# Minibinder variants against a DUF1033 domain-containing protein

The target is a DUF1033 domain-containing protein from Planococcaceae.

Target sequence: MYEVIYMKADYEPWWMFEDWEEMIRSRQSFHTIEEARSYLEQMLGDFRNQYEHEEMRKNCFYAFWTKTETVYCDGCDDDQQIYHGVILMKDGKPHRIFEQ

Starting binder sequence: SKTALARRLERRGGFSKREIALMRQLRYLFLRILREADVEKEEAREFYSEAMAARTAGEFADVVYRLAEYVGDPKFMEEYEKIMARQ

All structures and binding effects here are computed, not measured, and may be mistaken.

## 1. Y28R

Binder Y28, in helix 2, lies against target C73, C76, D78, D79 and Q80 and hydrogen bonds to the D78 backbone. The predicted call on Y28R is that it greatly reduces binding, so the starting design remains the parent.

The mutant cannot be placed reliably on the target. Although arginine complements the nearby aspartates in charge, this site probably needs the broad packing surface of an aromatic ring.

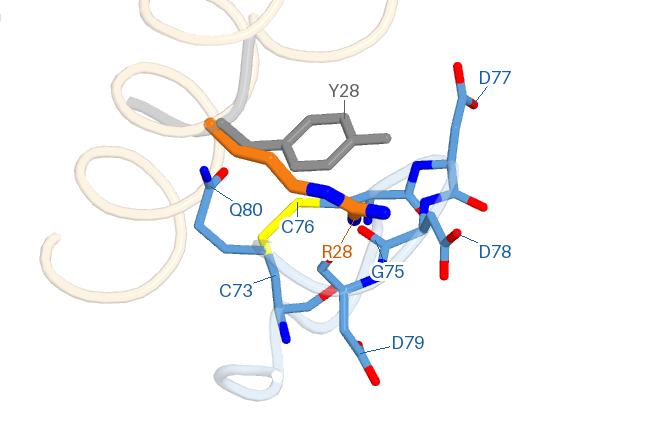
Y28R laid onto the parent's pose, with the old side chain in gray, the new one in orange, and target C73 and G75 through Q80 in blue. Each close-up shows one of several predicted models, with close polar atoms joined by dashes; the text counts only contacts that most of the models share.

## 2. R24L+R45E

Binder R24, in helix 2, grazes target Y72 and C73, while binder R45, in helix 3, rests on target F17 and hydrogen bonds to the M16 backbone. The computed outcome of R24L+R45E is a large loss of binding, and neither change is kept.

L24 only skims target C73 and C76. E45 gives up the arginine's contacts for a salt bridge with target K58, and binder K41 loses its hydrogen bond to the target W14 backbone. This mutant alone cannot show which change does the damage.

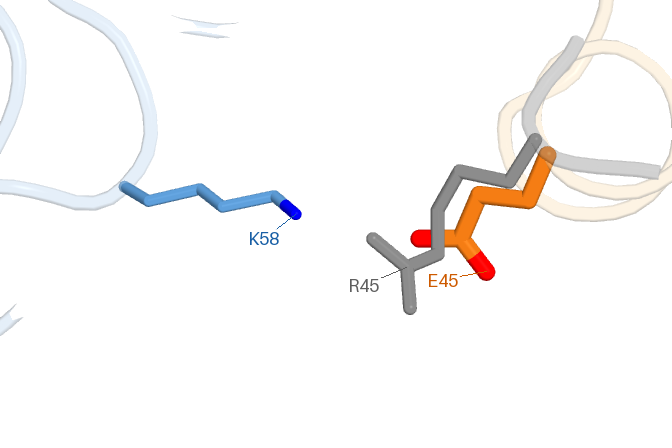
R45E beside target K58, with the parent laid onto the mutant's pose.

## 3. A44L+S49H

Both positions are in binder helix 3, where A44 sits against target W15 and S49 just reaches target E18. The binder with A44L+S49H is predicted to be a far weaker hit than the parent and is dropped.

No dependable binding arrangement emerges. Leucine may be too large for the space beside the tryptophan, though the histidine could also be responsible.

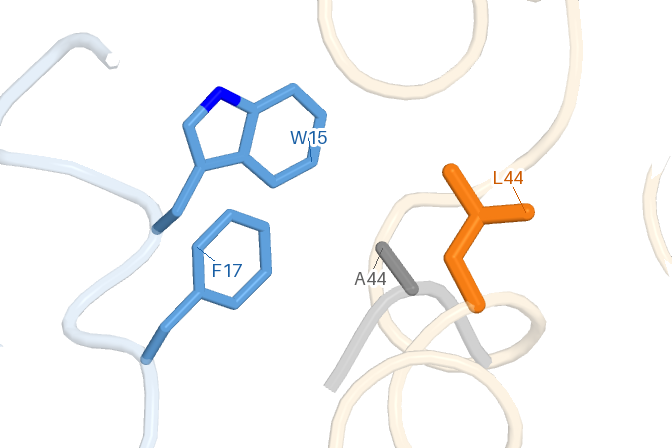
A44L overlaid on the parent's pose, near target W15 and F17.

## 4. K2A+R32L

Binder K2, in the N-terminal loop, has no consistent target contact, and binder R32, in helix 2, forms a salt bridge with target D77. For K2A+R32L, the prediction is sharply reduced binding. The parent stays.

The mutant's position on the target is uncertain. Loss of the D77 pairing is a plausible cause, but both changes remove positive charge from a binder facing an acidic surface, and their effects cannot be separated.

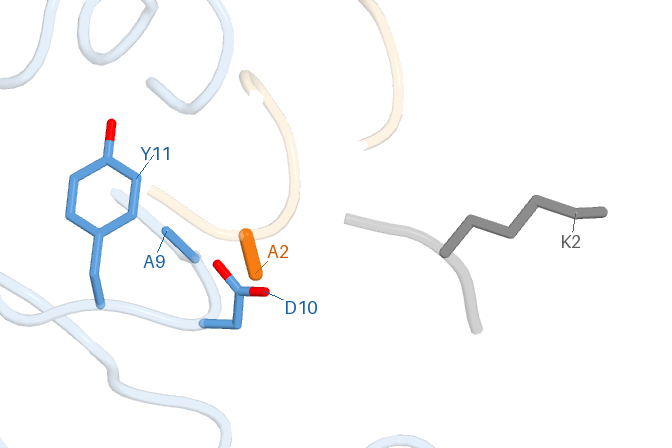
K2A overlaid on the parent's pose, with target A9, D10 and Y11.

## 5. R27E+R32V

In binder helix 2, R27 and R32 form salt bridges with target D10 and D77, respectively. The modelled outcome of R27E+R32V is a steep loss of binding, and the pair is discarded.

There is no trustworthy model of this complex. Glutamate would put a negative charge near target D10, and valine cannot pair with D77, so either change or both could account for the loss.

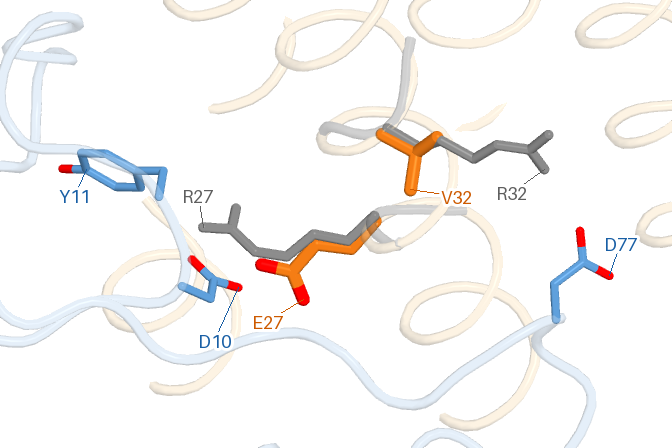
R27E+R32V laid onto the parent's pose, with target D10, Y11 and D77.

## 6. T3H

Binder T3, in the N-terminal loop, rests against target D10. With T3H, the binder is expected to be a much weaker hit than the parent, so threonine stays.

The mutant finds no well-defined position on the target. An imidazole ring may fit poorly where the compact threonine sits.

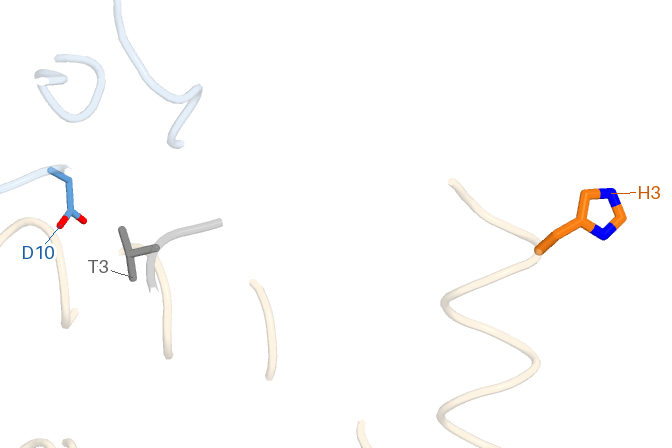
T3H laid onto the parent's pose, next to target D10.

## 7. M52H

Binder M52, in helix 3, makes only glancing contact with target E18 and D19. The predicted call on M52H is much reduced binding, and the change is not kept.

The bound arrangement becomes uncertain, which such light contacts do not explain. Methionine might support the binder's own packing in a way the more polar histidine cannot.

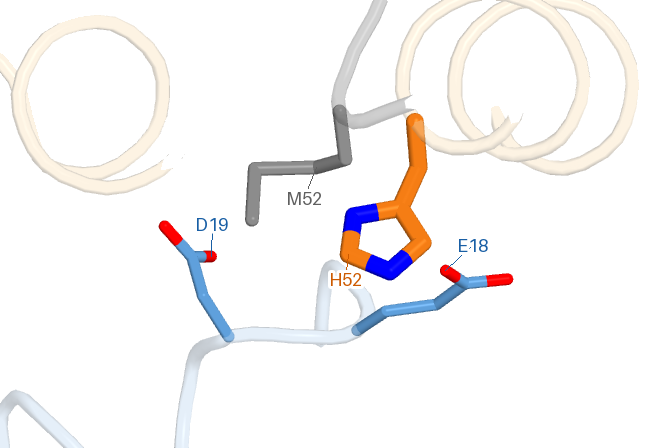
M52H with target E18 and D19.

## 8. K41P

Binder K41, in helix 3, hydrogen bonds to the target W14 backbone but also lies near the like charge of target K58. The predicted outcome of K41P is a gain in binding, and this mutant becomes the parent.

P41 sits against target W15, and binder R7 gains contact with target M23. Binder Y28 loses contact with target D79, and binder R45 loses its hydrogen bond to the target M16 backbone. Proline probably helps by removing charge repulsion and offering the tryptophan a compact nonpolar ring. It is also often tolerated near the start of a helix.

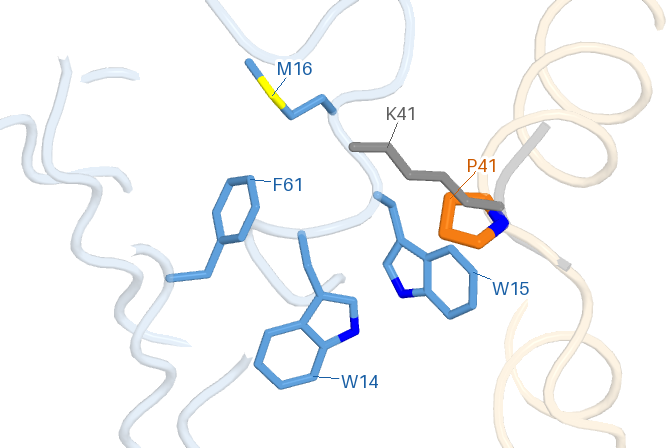
K41P with target W14, W15, M16 and F61.

## 9. R27K

Binder R27 pairs with target D10 from helix 2. The binder with R27K is computed to be a far weaker hit than the K41P parent, which is retained.

K27 still forms the salt bridge, so the contacts do not explain the drop. Positive charge alone seems insufficient here, and the reach or flat shape of arginine's guanidinium group may matter.

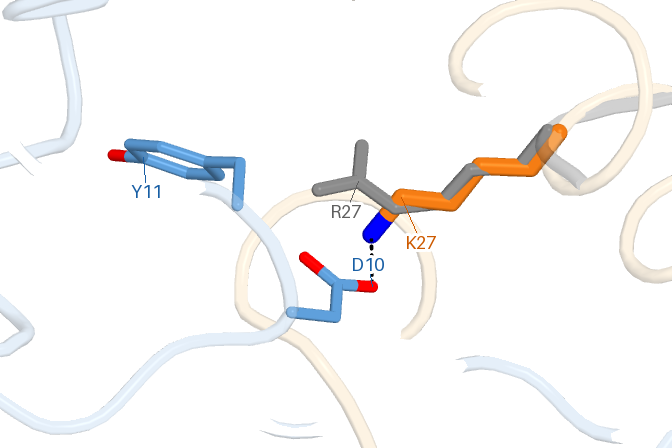
R27K with target D10 and Y11.

## 10. L34W+P41Y

Binder L34, in helix 2, lies against target W15 and F17, and binder P41 meets the same tryptophan from helix 3. The prediction for L34W+P41Y is strongly reduced binding, and neither change goes forward.

W34 touches target W15 but not F17, Y41 has no lasting contact, and the binder shifts. Binder R27 now reaches target Y11, F17 and D19, while binder R7 leaves target M23 and binder Q25 loses its contacts with target D74 and C76. One or both larger rings probably disturb the fit around W15.

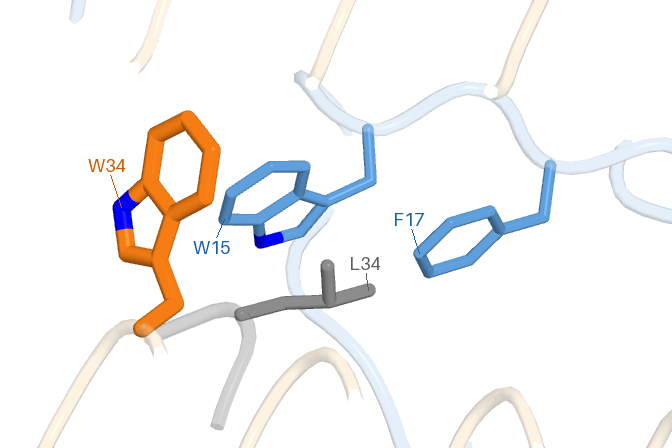
L34W with target W15 and F17.

## 11. Y48M

Binder Y48, in helix 3, lies against target F17 and D19 and hydrogen bonds to D19. The expected outcome of Y48M is a large loss of binding, so tyrosine stays.

The mutant cannot be positioned with confidence. Methionine is hydrophobic but lacks both the ring and the hydroxyl, which likely suit a spot where an aromatic residue neighbors an acidic one.

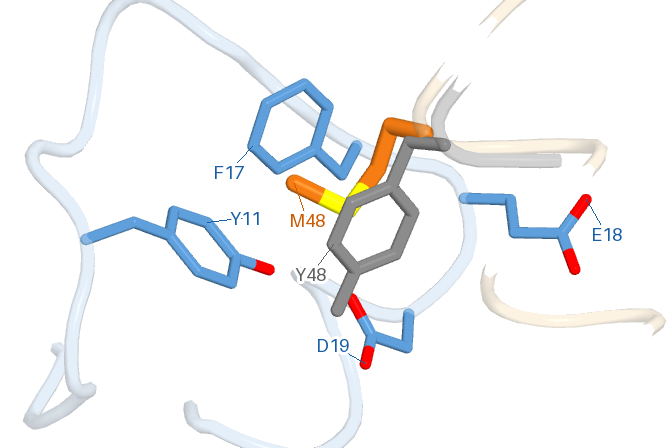
Y48M overlaid on the parent's pose, with target Y11, F17, E18 and D19.

## 12. D38L

Binder D38, in the loop between helices 2 and 3, forms a salt bridge with target R57. The binder with D38L is predicted to be a comparable hit to the parent, and the change is not adopted.

L38 makes no persistent contact with the target. The salt bridge appears dispensable, perhaps because pairing these charges gains little over leaving them in water.

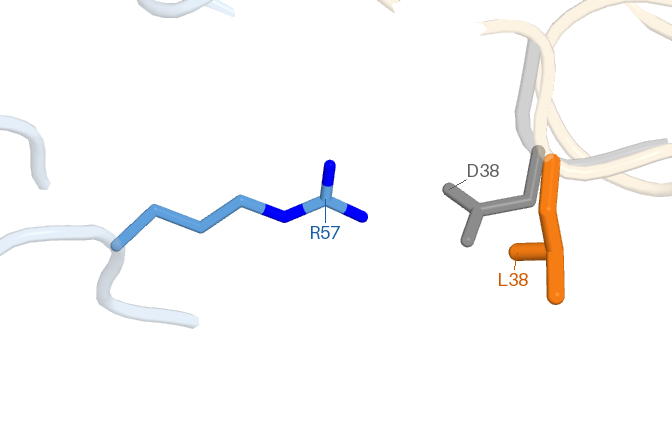
D38L with target R57.

## 13. R11H+R32Y

Binder R11, in helix 1, forms a salt bridge with target E22, as binder R32 does with target D77. The computed call on R11H+R32Y is that it greatly reduces binding. The parent is unchanged.

Neither new residue holds a target contact. Binder R7 also leaves target M23, and binder Q25 and Y28 lose their hydrogen bonds to the backbones of target D74 and D78. The arginines may help anchor the binder on this acidic surface, though their separate roles are unresolved.

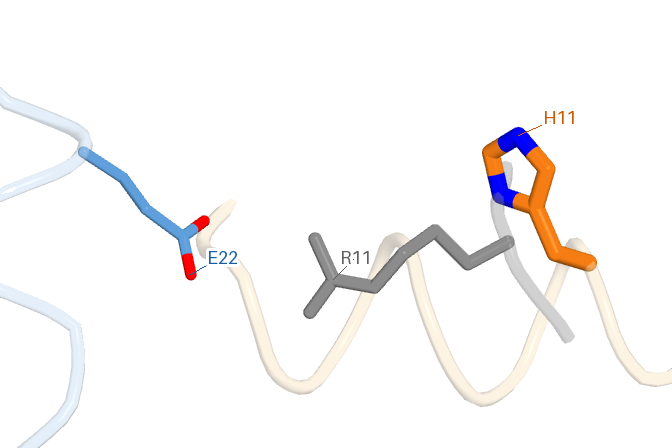
R11H with target E22.

## 14. R24E+R27Y

In binder helix 2, R24 only brushes target C73, and R27 forms its salt bridge with target D10. The modelled outcome of R24E+R27Y is a gain in binding, and both changes join K41P in the new parent.

E24 lies against target C73 and hydrogen bonds to the G75 backbone. Y27 hydrogen bonds to target D10 and rests on D10 and Q80. Binder T3 gains contact with target C73, binder R8 pairs with target D19, and binder Y28 gains a hydrogen bond to target D78. Binder R7 loses target M23, and binder Q25 loses target D74 and C76.

Tyrosine may replace arginine better than lysine does because it also combines a flat surface with a hydrogen bond donor. Credit for the gain still belongs to the pair.

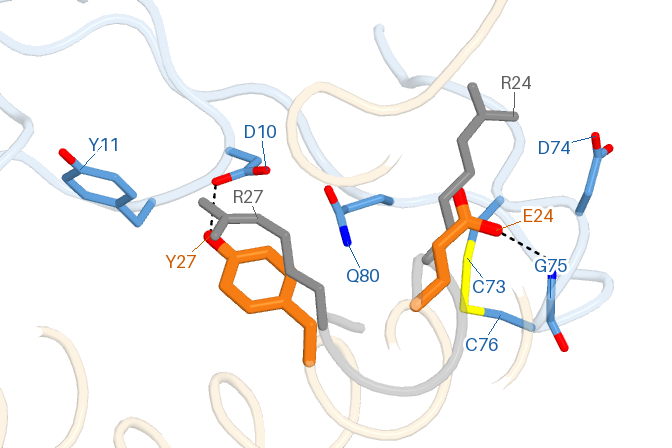
R24E+R27Y with target D10, Y11, C73 through C76, and Q80.

## 15. R45E

In this parent, binder R45 hydrogen bonds to the target W15 backbone and lies along M16 and F17. With R45E, the binder is expected to be about as good a hit as the parent, which keeps its arginine.

E45 still touches target F17 but sits near the like charge of E18. Binder T3 and Q25 gain contact with target V71 and C76, respectively, while binder Y28 trades its contacts with target C76 and D78 for a hydrogen bond to D10. This tolerance suggests that R24L, or the combination, drives the loss in mutant 2, although the parents differ.

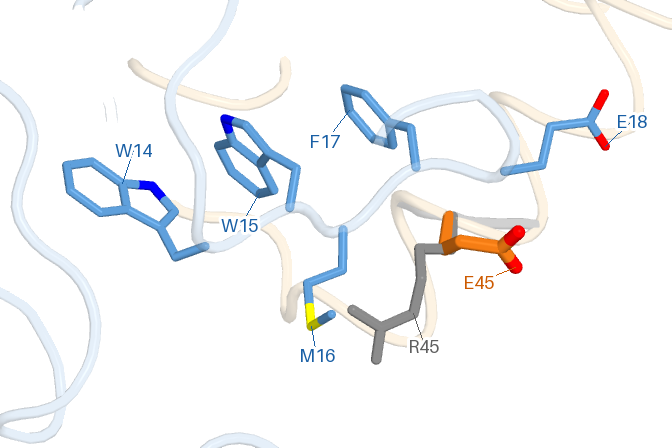
R45E with target W14, W15, M16, F17 and E18.

## 16. A44S

Binder A44 presents its methyl group to target W15 from helix 3. The predicted call on A44S is that it does essentially nothing to binding, and alanine is retained.

S44 keeps the W15 contact, and binder T3, Q25 and Y28 rearrange as in mutant 15. Serine probably fits because it is nearly as small as alanine, which is consistent with crowding by leucine in mutant 3 but does not prove it.

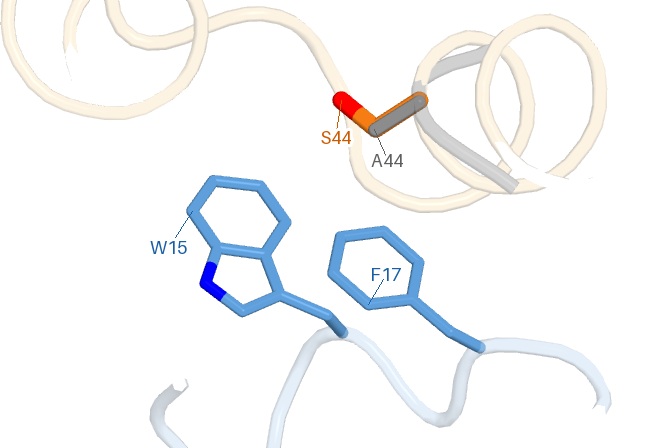
A44S with target W15 and F17.

## 17. Y27T+D38L

Binder Y27 rests on target D10 and Q80 and hydrogen bonds to D10, while binder D38 pairs with target R57. The computed outcome of Y27T+D38L is a large loss of binding, and the parent stands.

No reliable complex results. Since D38L alone changes little in an earlier parent, Y27T is the likelier cause. Threonine has a hydroxyl but is probably too short to span target D10 and Q80, and it favors helices less.

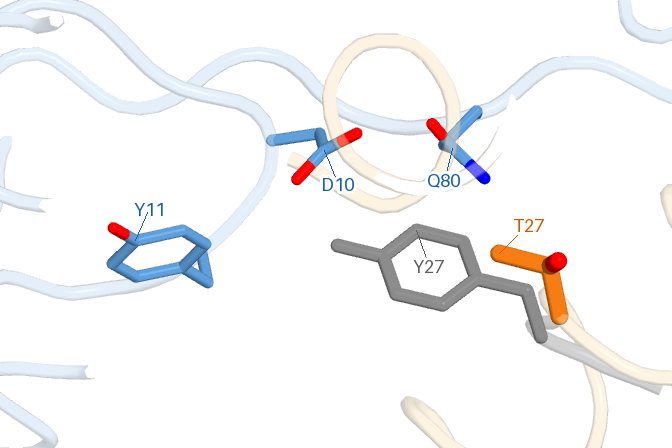
Y27T laid onto the parent's pose, with target D10, Y11 and Q80.

## Final design and target preferences

The best design is mutant 14, which carries R24E+R27Y+K41P. It is predicted to bind far better than the starting design, and its interface is modelled with confidence.

Final binder sequence: SKTALARRLERRGGFSKREIALMEQLYYLFLRILREADVEPEEAREFYSEAMAARTAGEFADVVYRLAEYVGDPKFMEEYEKIMARQ

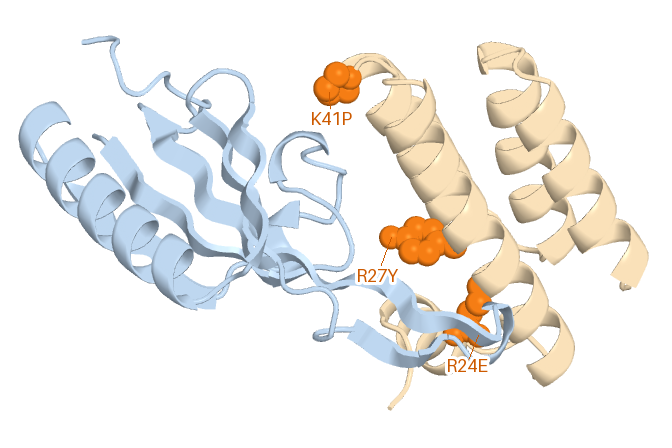
The whole final complex, with the target in pale blue, the binder in pale orange, and the side chains changed by R24E+R27Y+K41P as orange spheres.

The predictions favor an interface carried by binder helices 2 and 3. Facing target D10 and the stretch from C73 to Q80, they favor tyrosine at binder position 28 and a long, flat hydrogen bond donor at 27, best as Y27 together with E24. Around target W15 and F17, they favor proline at binder position 41, a small residue at 44, and Y48, which also reaches target D19. Binder L34 contacts this patch but is never changed alone. Binder R35 contacts target D10, E12 and Y83 but is untested.

The predictions also favor keeping binder T3 and M52 and, less certainly, R11 and R32, which are changed only alongside other positions. Binder position 38 tolerates leucine and 45 tolerates glutamate. They argue against R28, K27 and M48 in the binder and, on the evidence of paired changes, against a short or acidic residue at 27 and added bulk at 34, 41 or 44. Although the target surface is acidic, positive charge does not substitute for a side chain that fits it closely.